# A nanobody at the nucleotide site of thymidylate kinase

A lysine in the phosphate-binding loop marks the site on vertebrate thymidylate kinase that this nanobody is modelled against. Around it lie several arginines, a few acidic residues and a cluster of aromatic rings. Nothing here rests on binding measurements: every structure and every effect is a prediction.

Target sequence: MASKRGALIVLEGVDRAGKTTQCKKLVQALLQSGLPAEMMRFPDRSTTIGQLISAYLEKKSELEDHTVHLLFSANRWELVPVMKKKLEQGITLVVDRYAFSGVAFTSAKPGFSLDWCMKPDTGLPQPDLVMFLQLNPDEAALRGQFGAERYETSAFQKAVQEKFEQLMKDQTVNWKVGRSFALIHCGDGTKAIIYPTGLLF

Starting nanobody: DVQLQESGGGLVQAGGSLRLSCAASGSSVFYDDAGWWRQAPGKEREFVARINDYRLTSLADSVKGRFTISIDSAENTLALQMNRLKPEDTAVYYCFAEDFGEYWGQGTQVTVSS

The two are predicted to dock like this:
């Protein structure tokens, strides 16, 4: 058995960033390189807490904003034993949204501070890499498959983007910004290194 | 295999309303980005509305204030409520979802008469 812990890789983004597609592509690339990998997503809507979150998001129920924030955090915490076990088994986890989404979205609401929003997630497994995927609003037009229509980002979406930018100033977290991933072999040909791409898009 | 099926299209007078529905068969696919695009005769397909995994919505400027997008995860359906319809809303409307792949419906015709 390999003695090396699996990596915890998190993908973040505000809206229309292709996170699920990039998570899937990264998992497949890791598997093709012979590395065990699995995808996870938050919120995990299959749990009891996740079902409460889903009902709130779909406007089928009303929840007070601090309650909602804490439910999102609890949903992450309830999966920590599974996450730790898989990482210890050498499985790399590629996670679609994590604590940073919870913080960014709540702190973008009036009356919430970044500091308060961060506290419930203190102690979660720390990511080895956090990728912030940027919106690519005109990809279809560039590729000729669809006509693109520009749309204005809402004030809330802009506030969420600003909060992510504040979170990215934390140098204790390995943030990268890009549009996709690339795997590059190390000089010995036996390792793959994950890099963000899309600067040359 | 996941299949998307639109319903609720038809002919309506200007100023009227229609509700489009998109049902997914197979596994649940409305977790991540889902939305509606439309194509008028002789034009390219254009964006109408989108909803993401945190249920943020985005609407094309031409439909803001008139259209509303929603998801019902329990029913595995995506909906587009269209109010105060105009003749320029006449088009084939396509359901789109992204979750472990890109899925498109076959389209449903909406015709708005003056």
């Amino acid at each position: 058995m390999a003695s090396k812990r699996g990596a915890l890789i998190v993908l973040e983004g505000v809206d229309r960033a292709g996170k699920t597609t990039q998570c899937k592509k990264l998992v497949q690339a890791l598997l093709q390189s012979g590395l065990p990998a699995e995808m996870m997503r938050f919120p995990d809507r299959s749990t009891t807490i996740g079902q409460l979150i889903s009902a709130y998001l779909e406007k089928k129920s009303e929840l007070e904003d601090h309650t909602v924030h804490l439910l999102f955090s609890a949903n992450r915490w309830e999966l920590v034993p599974v996450m730790k076990k898989k990482l210890e088994q050498g499985i790399t986890l590629v996670v679609d949204r994590y604590a940073f989404s919870g913080v960014a979205f709540t702190s973008a609401k009036p009356g919430f501070s970044l500091d308060w929003c961060m506290k419930p997630d203190t102690g979660l497994p720390q990511p080895d890499l956090v990728m912030f995927l940027q919106l690519n609003p005109d990809e279809a037009a560039l590729r000729g498959q669809f006509g693109a229509e520009r749309y204005e980002t809402s004030a809330f979406q802009k506030a969420v983007q600003e909060k992510f930018e504040q979170l990215m100033k934390d140098q204790t977290v390995n943030w990268k910004v890009g549009r996709s991933f690339a795997l590059i072999h190390c000089g010995d040909g036996t390792k793959a290194i994950i890099y963000p791409t899309g600067l040359l898009f | 295999d996941v299949q998307l099926q639109e319903s609720g299209g038809g002919l309506v007078q200007a100023g009227g309303s229609l509700r489009l529905s998109c049902a997914a068969s197979g596994s649940s696919v409305f977790y991540d980005d889902a939305g509606w695009w439309r194509q008028a005769p002789g034009k390219e397909r254009e964006f109408v509305a989108r909803i993401n995994d945190y249920r943020l919505t985005s609407l094309a400027d031409s439909v803001k204030g008139r259209f509303t997008i929603s998801i019902d995860s329990a029913e595995n359906t995506l909906a587009l409520q269209m109010n105060r319809l105009k003749p320029e809303d006449t088009a084939v409307y396509y359901c789109f979802a992204e979750d472990f792949g890109e899925y498109w419906g076959q389209g449903t015709q909406v015709t708005v008469s003056s």

Residues are numbered sequentially along each chain, without an antibody numbering scheme. Each variant is compared with the parent sequence, meaning the best design up to that point, and all mutations are in the binder.

## The binder loops and the target's charged cleft

The first variant combines R55K and L56G in CDR2 with E98L in CDR3. In the parent, R55 rests against target L57 near the like-charged target R45, L56 lies on target F105 and F156, and E98 hydrogen-bonds to target T21. The result is a large predicted loss. No reliable bound arrangement emerges, so new contacts cannot be assigned. Removing both a hydrophobic side chain and a hydrogen bond may be too costly, but no single mutation can be blamed.

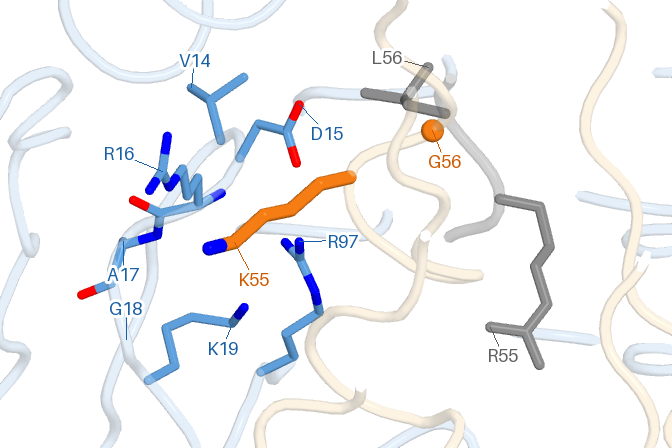
R55K and L56G laid onto the parent's pose near target D15, R16, K19 and R97, with old side chains gray, new ones orange and target residues blue. Here and below, any dashes link polar atoms that lie close in one sampled model; the text follows the consensus of the predictions, so the two can differ.

D33I replaces a CDR1 aspartate that sits close to another negative charge, target D15. This variant outperforms the starting design in silico and becomes the parent sequence. The isoleucine nestles against target D15 and R16, probably exchanging repulsion for useful packing. That appears to outweigh the loss of the salt bridge from binder D53 to target K19 and of a hydrogen bond from binder N52 to the target V14 backbone.

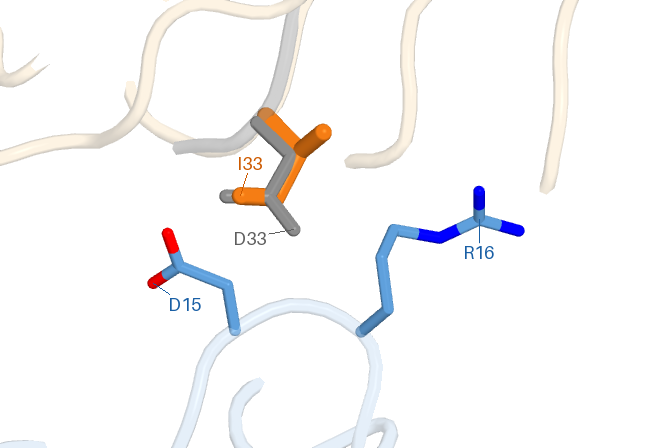
D33I beside target D15 and R16.

S58T adds a methyl group to a CDR2 serine that touches target Y151. The prediction is essentially unchanged, and the parent stays. Threonine keeps the Y151 contact and adds a hydrogen bond to target Q157, evidently with little net benefit.

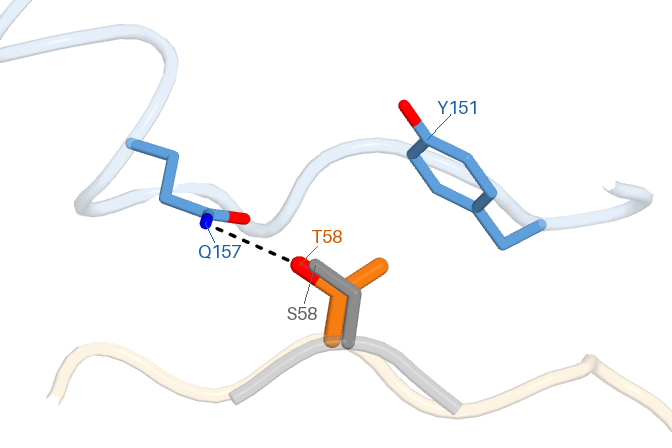
S58T with target Y151 and Q157.

The next variant pairs S58T with D32E and R55A. Binder D32 hydrogen-bonds to target T20 near the acidic target D96, R55 touches target L57 and forms a salt bridge with target E58 while lying near target R45, and S58 meets target Y151. Together the mutations are computed to be favorable, and all three are carried forward. The longer E32 reaches target K19 to form a salt bridge, A55 keeps the L57 contact without a positive charge, and T58 again bonds to Q157. Since S58T alone is neutral, the gain plausibly comes from the other two mutations, whose contributions cannot be separated.

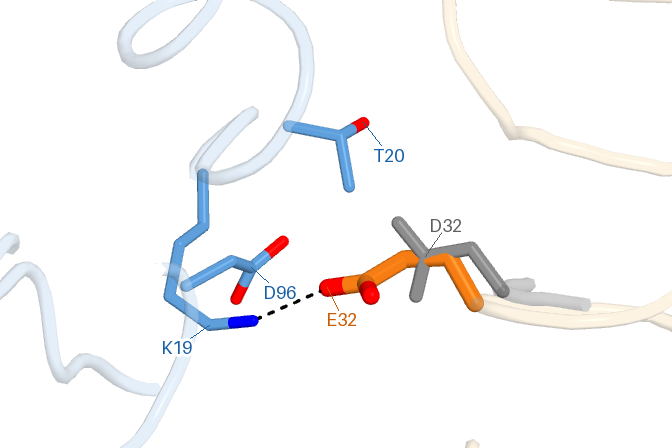
D32E among target K19, T20 and D96.

## The CDR2 flank near target F156

L56Y puts an aromatic ring in place of the leucine lying on target F105 and F156. The variant falls far behind in the prediction and is dropped. Tyrosine retains both contacts and hydrogen-bonds to target K109, but the salt bridge between binder R50 and target D15 disappears, as do contacts from binder D61 to target Y151 and E152. The larger ring may shift the nanobody enough to disturb its other interactions.

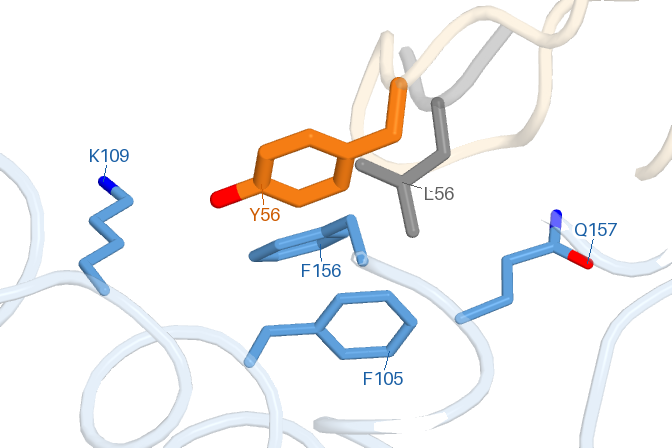
L56Y with target F105, K109, F156 and Q157.

T57L alters the neighboring threonine, which only grazes target Q157. This variant is predicted to bind more tightly and becomes the parent sequence. The leucine is just as peripheral, although binder F100 gains a backbone hydrogen bond to target T20. Local contacts do not explain the gain, which could reflect an indirect effect on loop shape.

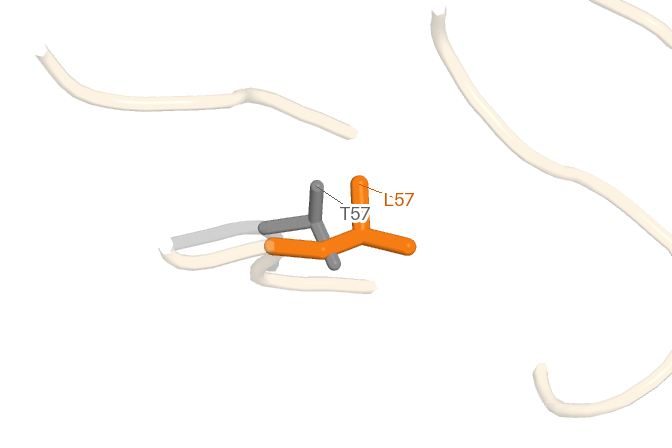
T57L, with no target residue close enough to be drawn.

## Around the target's R41 strand

Y31E replaces a CDR1 tyrosine that lies against target R41 and R45 and hydrogen-bonds to the backbone of target P43. It underperforms in silico and is not kept. Glutamate forms a salt bridge with R41 but gives up the other interactions. A broad ring that can lie along arginine side chains seems to suit this patch better than a single opposite charge.

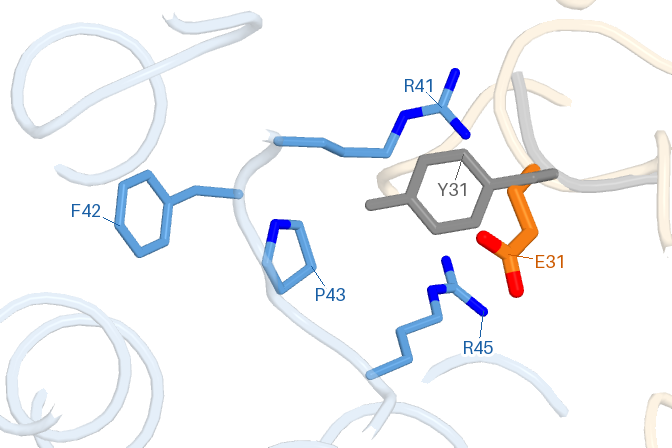
Y31E beside target R41, F42, P43 and R45.

F100D makes a similar exchange in CDR3, where phenylalanine covers target T20, K24 and M39 and its backbone bonds to T20. The mutation is computed to be unfavorable. Aspartate pairs with K24, but the T20 and M39 contacts vanish, and binder R50 loses its links to target D15 and Y151. An exposed salt bridge probably cannot repay the lost nonpolar contact, and F100 stays.

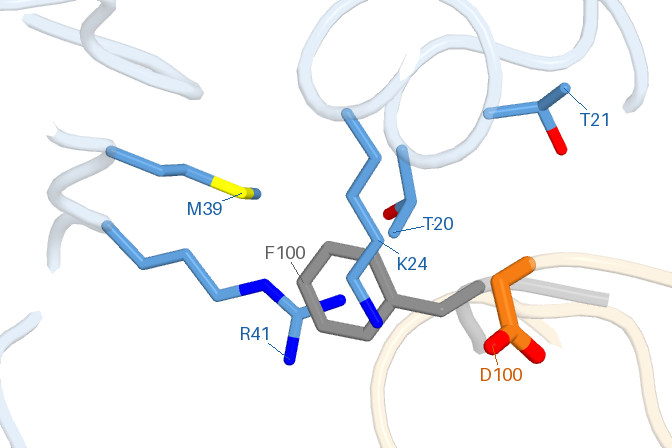
F100D with target T20, T21, K24, M39 and R41.

## CDR2 and the pocket at target F72

Y54M changes the tyrosine that occupies a pocket formed by target F72, R97, S101, G102 and F105. The outcome is a predicted loss, so the tyrosine remains. Methionine reaches most of the same residues but not G102, and the salt bridge from binder R50 to target D15 is lost. A flat, rigid ring likely fills this aromatic pocket better than a flexible chain.

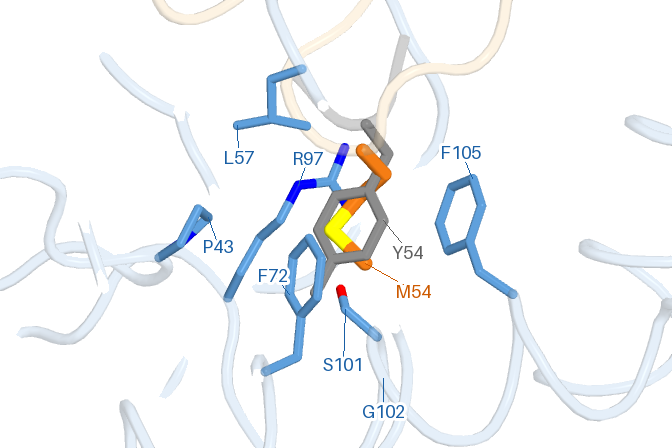
Y54M among target F72, R97, S101, G102 and F105.

L59F enlarges a leucine that has only marginal contact with target Y151. The variant comes out level with the parent, which is retained. Phenylalanine engages Y151 no more closely, suggesting that added bulk here has little to act on.

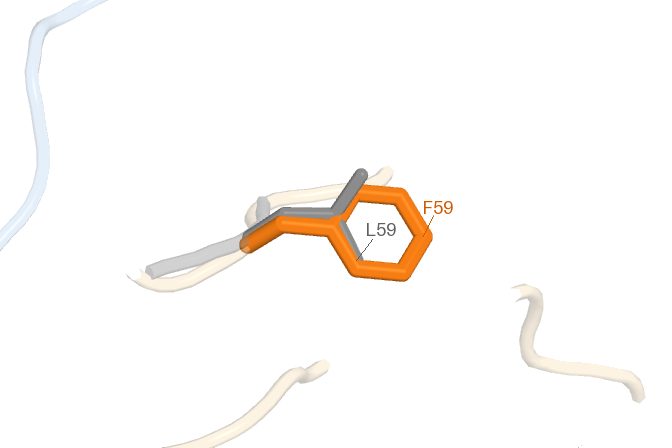
L59F, with no target residue near enough to be shown.

A55M lengthens the alanine that touches target L57. The variant is predicted to bind much more weakly and is set aside. Methionine contacts target P43, I53, S54, L57 and F72, while binder F47 loses target Y151 and binder K64 loses its bond to the target E152 backbone. Whereas the original arginine lay toward target E58, methionine pushes into the pocket wall and may lever the nanobody out of position.

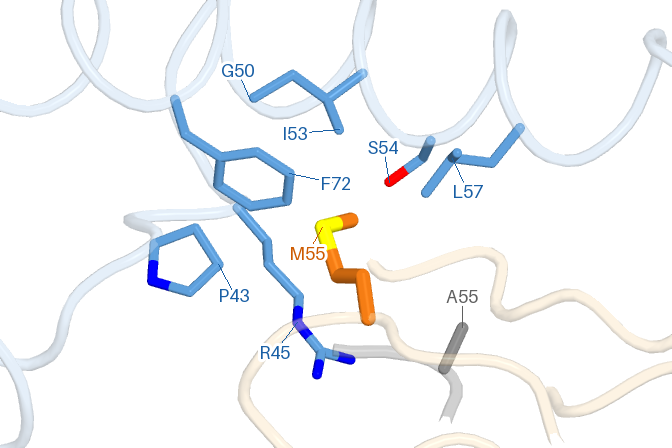
A55M against target P43, I53, S54, L57 and F72.

Another variant joins Y31L, Y54R and L56Y. These replace the tyrosine on target R41 and R45, the tyrosine in the F72 pocket, and the leucine on target F105, F156 and Q157. The combination is computed to be strongly unfavorable, and the parent stands. The model finds no convincing placement for the nanobody. L56Y is already costly alone, and an arginine near target R97 could add repulsion, but the individual shares are unknown.

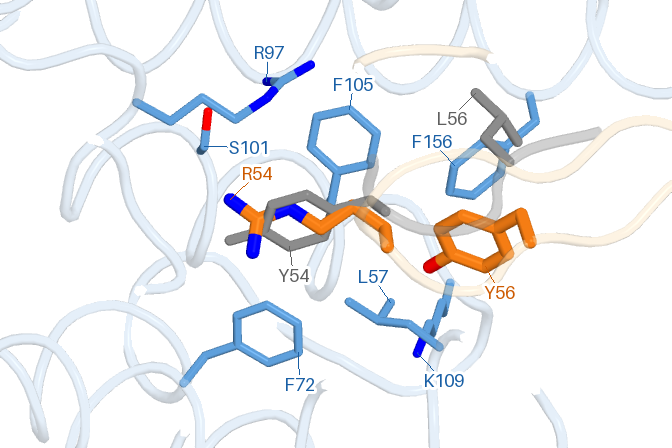
Y54R and L56Y with target F72, R97, F105 and F156.

Y31M, R50Y and Y54H together change the same two tyrosines and the CDR2 arginine, which forms salt bridges with target D15 and E149, touches target R16 and hydrogen-bonds to target Y151. A large predicted loss follows, and none is kept. The binding geometry is again too uncertain to read. Disrupting both aromatic contacts along with a charge network may leave too little to orient the binder.

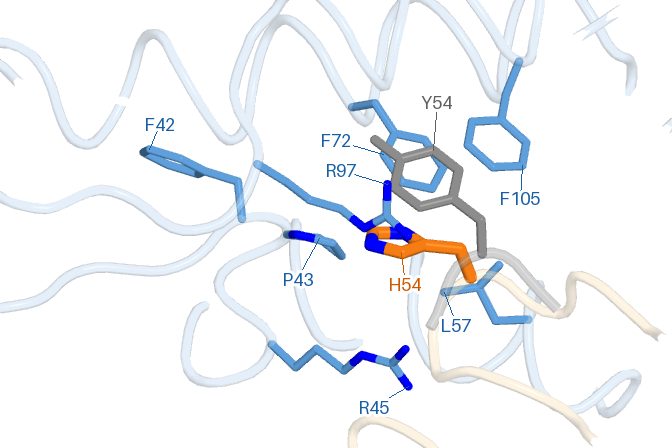
Y54H laid onto the parent's pose, near target L57, F72, R97 and F105.

## The target segment from D15 to T20

F96W enlarges a CDR3 phenylalanine that rests on target R16. It comes out behind in the prediction and is discarded. Tryptophan still meets R16, but binder I33 no longer does, and binder R50 loses its salt bridge to target D15. The bigger ring may crowd its neighbors.

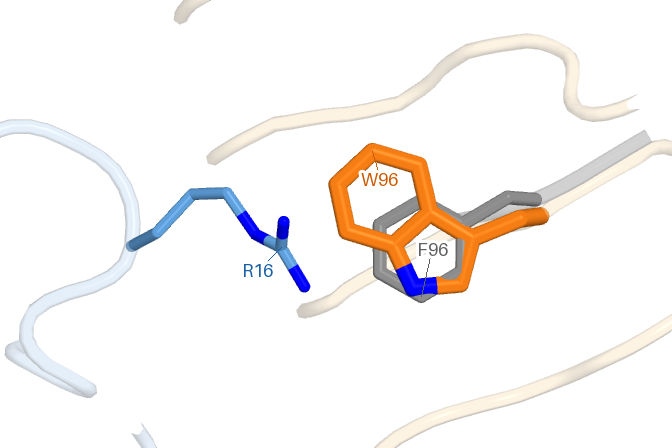
F96W beside target R16.

E32L removes the carboxylate that pairs with target K19 and hydrogen-bonds to the backbone of target K19 and T20 and to the T20 side chain. The variant underperforms by a wide margin in silico, so E32 is retained. Leucine makes no persistent target contact. The backbone amides and lysine of such a loop are suited to holding an anion, which a hydrocarbon side chain cannot supply.

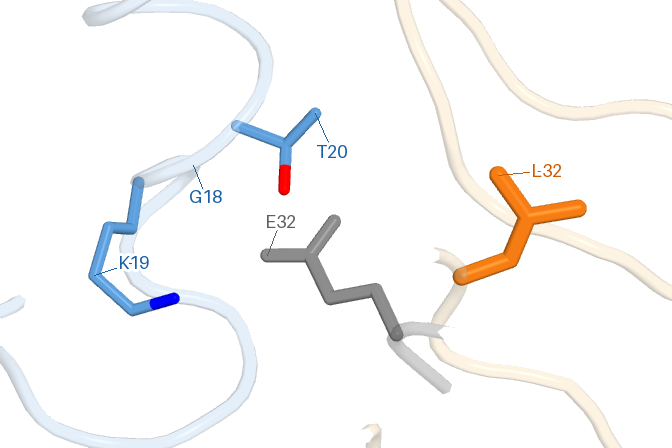
E32L near target G18, K19 and T20.

## CDR2 beside target R97 and F105

D53N neutralizes an aspartate that forms a salt bridge with target R97 and whose backbone bonds to target R45. Despite the similar shape, the predicted loss is large, and the parent is unchanged. Asparagine contacts only target P43, and binder E32 loses contacts with target T20. The negative charge appears to help hold the binder in register within this basic cleft.

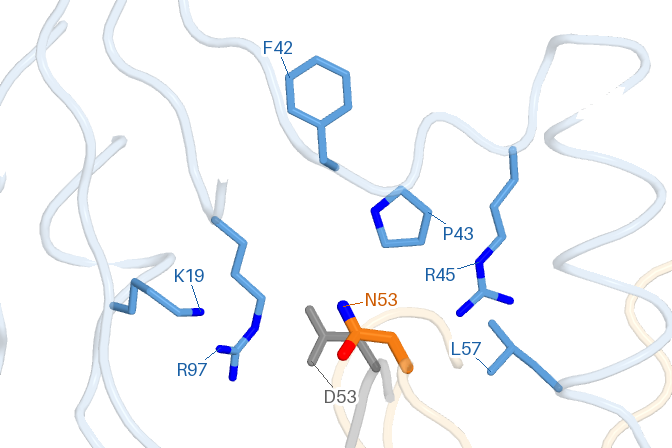
D53N with target K19, P43, R45 and R97.

L56Y is examined again, now in the parent carrying T57L, where L56 touches target F105, F156 and Q157. It comes out far behind in the prediction and is not adopted. Tyrosine keeps F156 and hydrogen-bonds to target S154 but leaves F105, while binder E32 loses contacts with target T20. In both backgrounds, the ring seems to fit only at the expense of interactions elsewhere.

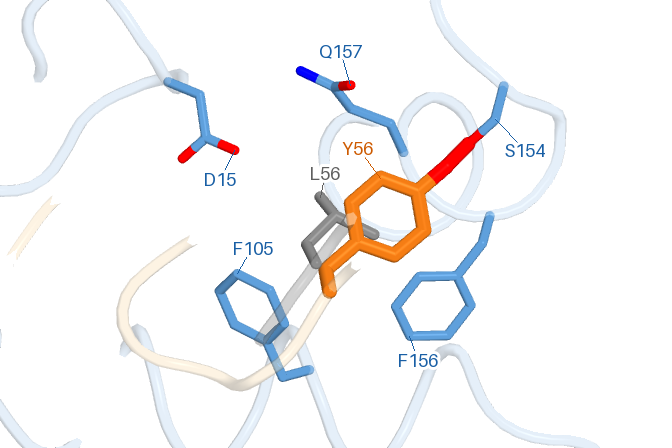
L56Y with target F105, S154, F156 and Q157.

## The complete interface

The best design overall carries D32E, D33I, R55A, T57L and S58T. It is predicted to bind much more tightly than the starting nanobody, and its interface is modelled with confidence.

Final sequence: DVQLQESGGGLVQAGGSLRLSCAASGSSVFYEIAGWWRQAPGKEREFVARINDYALLTLADSVKGRFTISIDSAENTLALQMNRLKPEDTAVYYCFAEDFGEYWGQGTQVTVSS

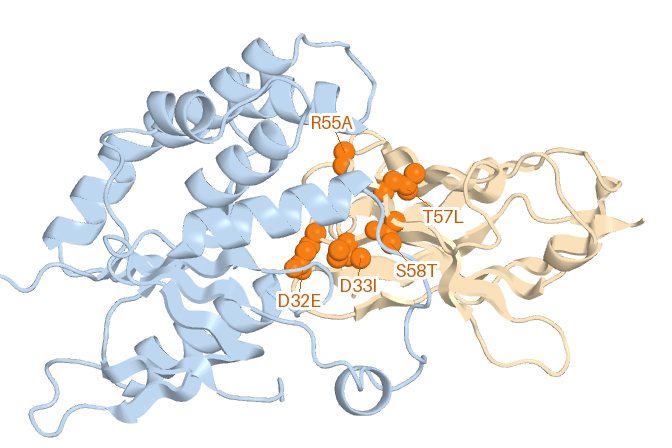
The final complex, with the target pale blue, the binder pale orange and side chains that differ from the start shown as orange spheres.

The predictions favor two acidic anchors on the binder: glutamate at 32 for target K19 and T20, and aspartate at 53 for target R97. Beside the acidic target D15, they prefer isoleucine to aspartate at 33. Binder R50 bridges target D15 and E149, and its D15 link is lost in several variants that fall behind, although R50 is never mutated alone.

The favored aromatic contacts are tyrosine at 31 along target R41 and R45, tyrosine at 54 in the F72 pocket, and phenylalanine at 100 over target K24 and M39. Alanine suits binder position 55, leucine 56 and phenylalanine 96. Leucine at 57 helps for reasons the contacts leave open, while the mutations tried singly at 58 and 59 matter little.

The predictions argue against neutralizing either acidic anchor, trading the rings at 31 or 100 for salt bridges, and introducing methionine at 55 or larger rings at 56 and 96. Against this target, a new local contact tends to help only when the rest of the interface stays largely in place.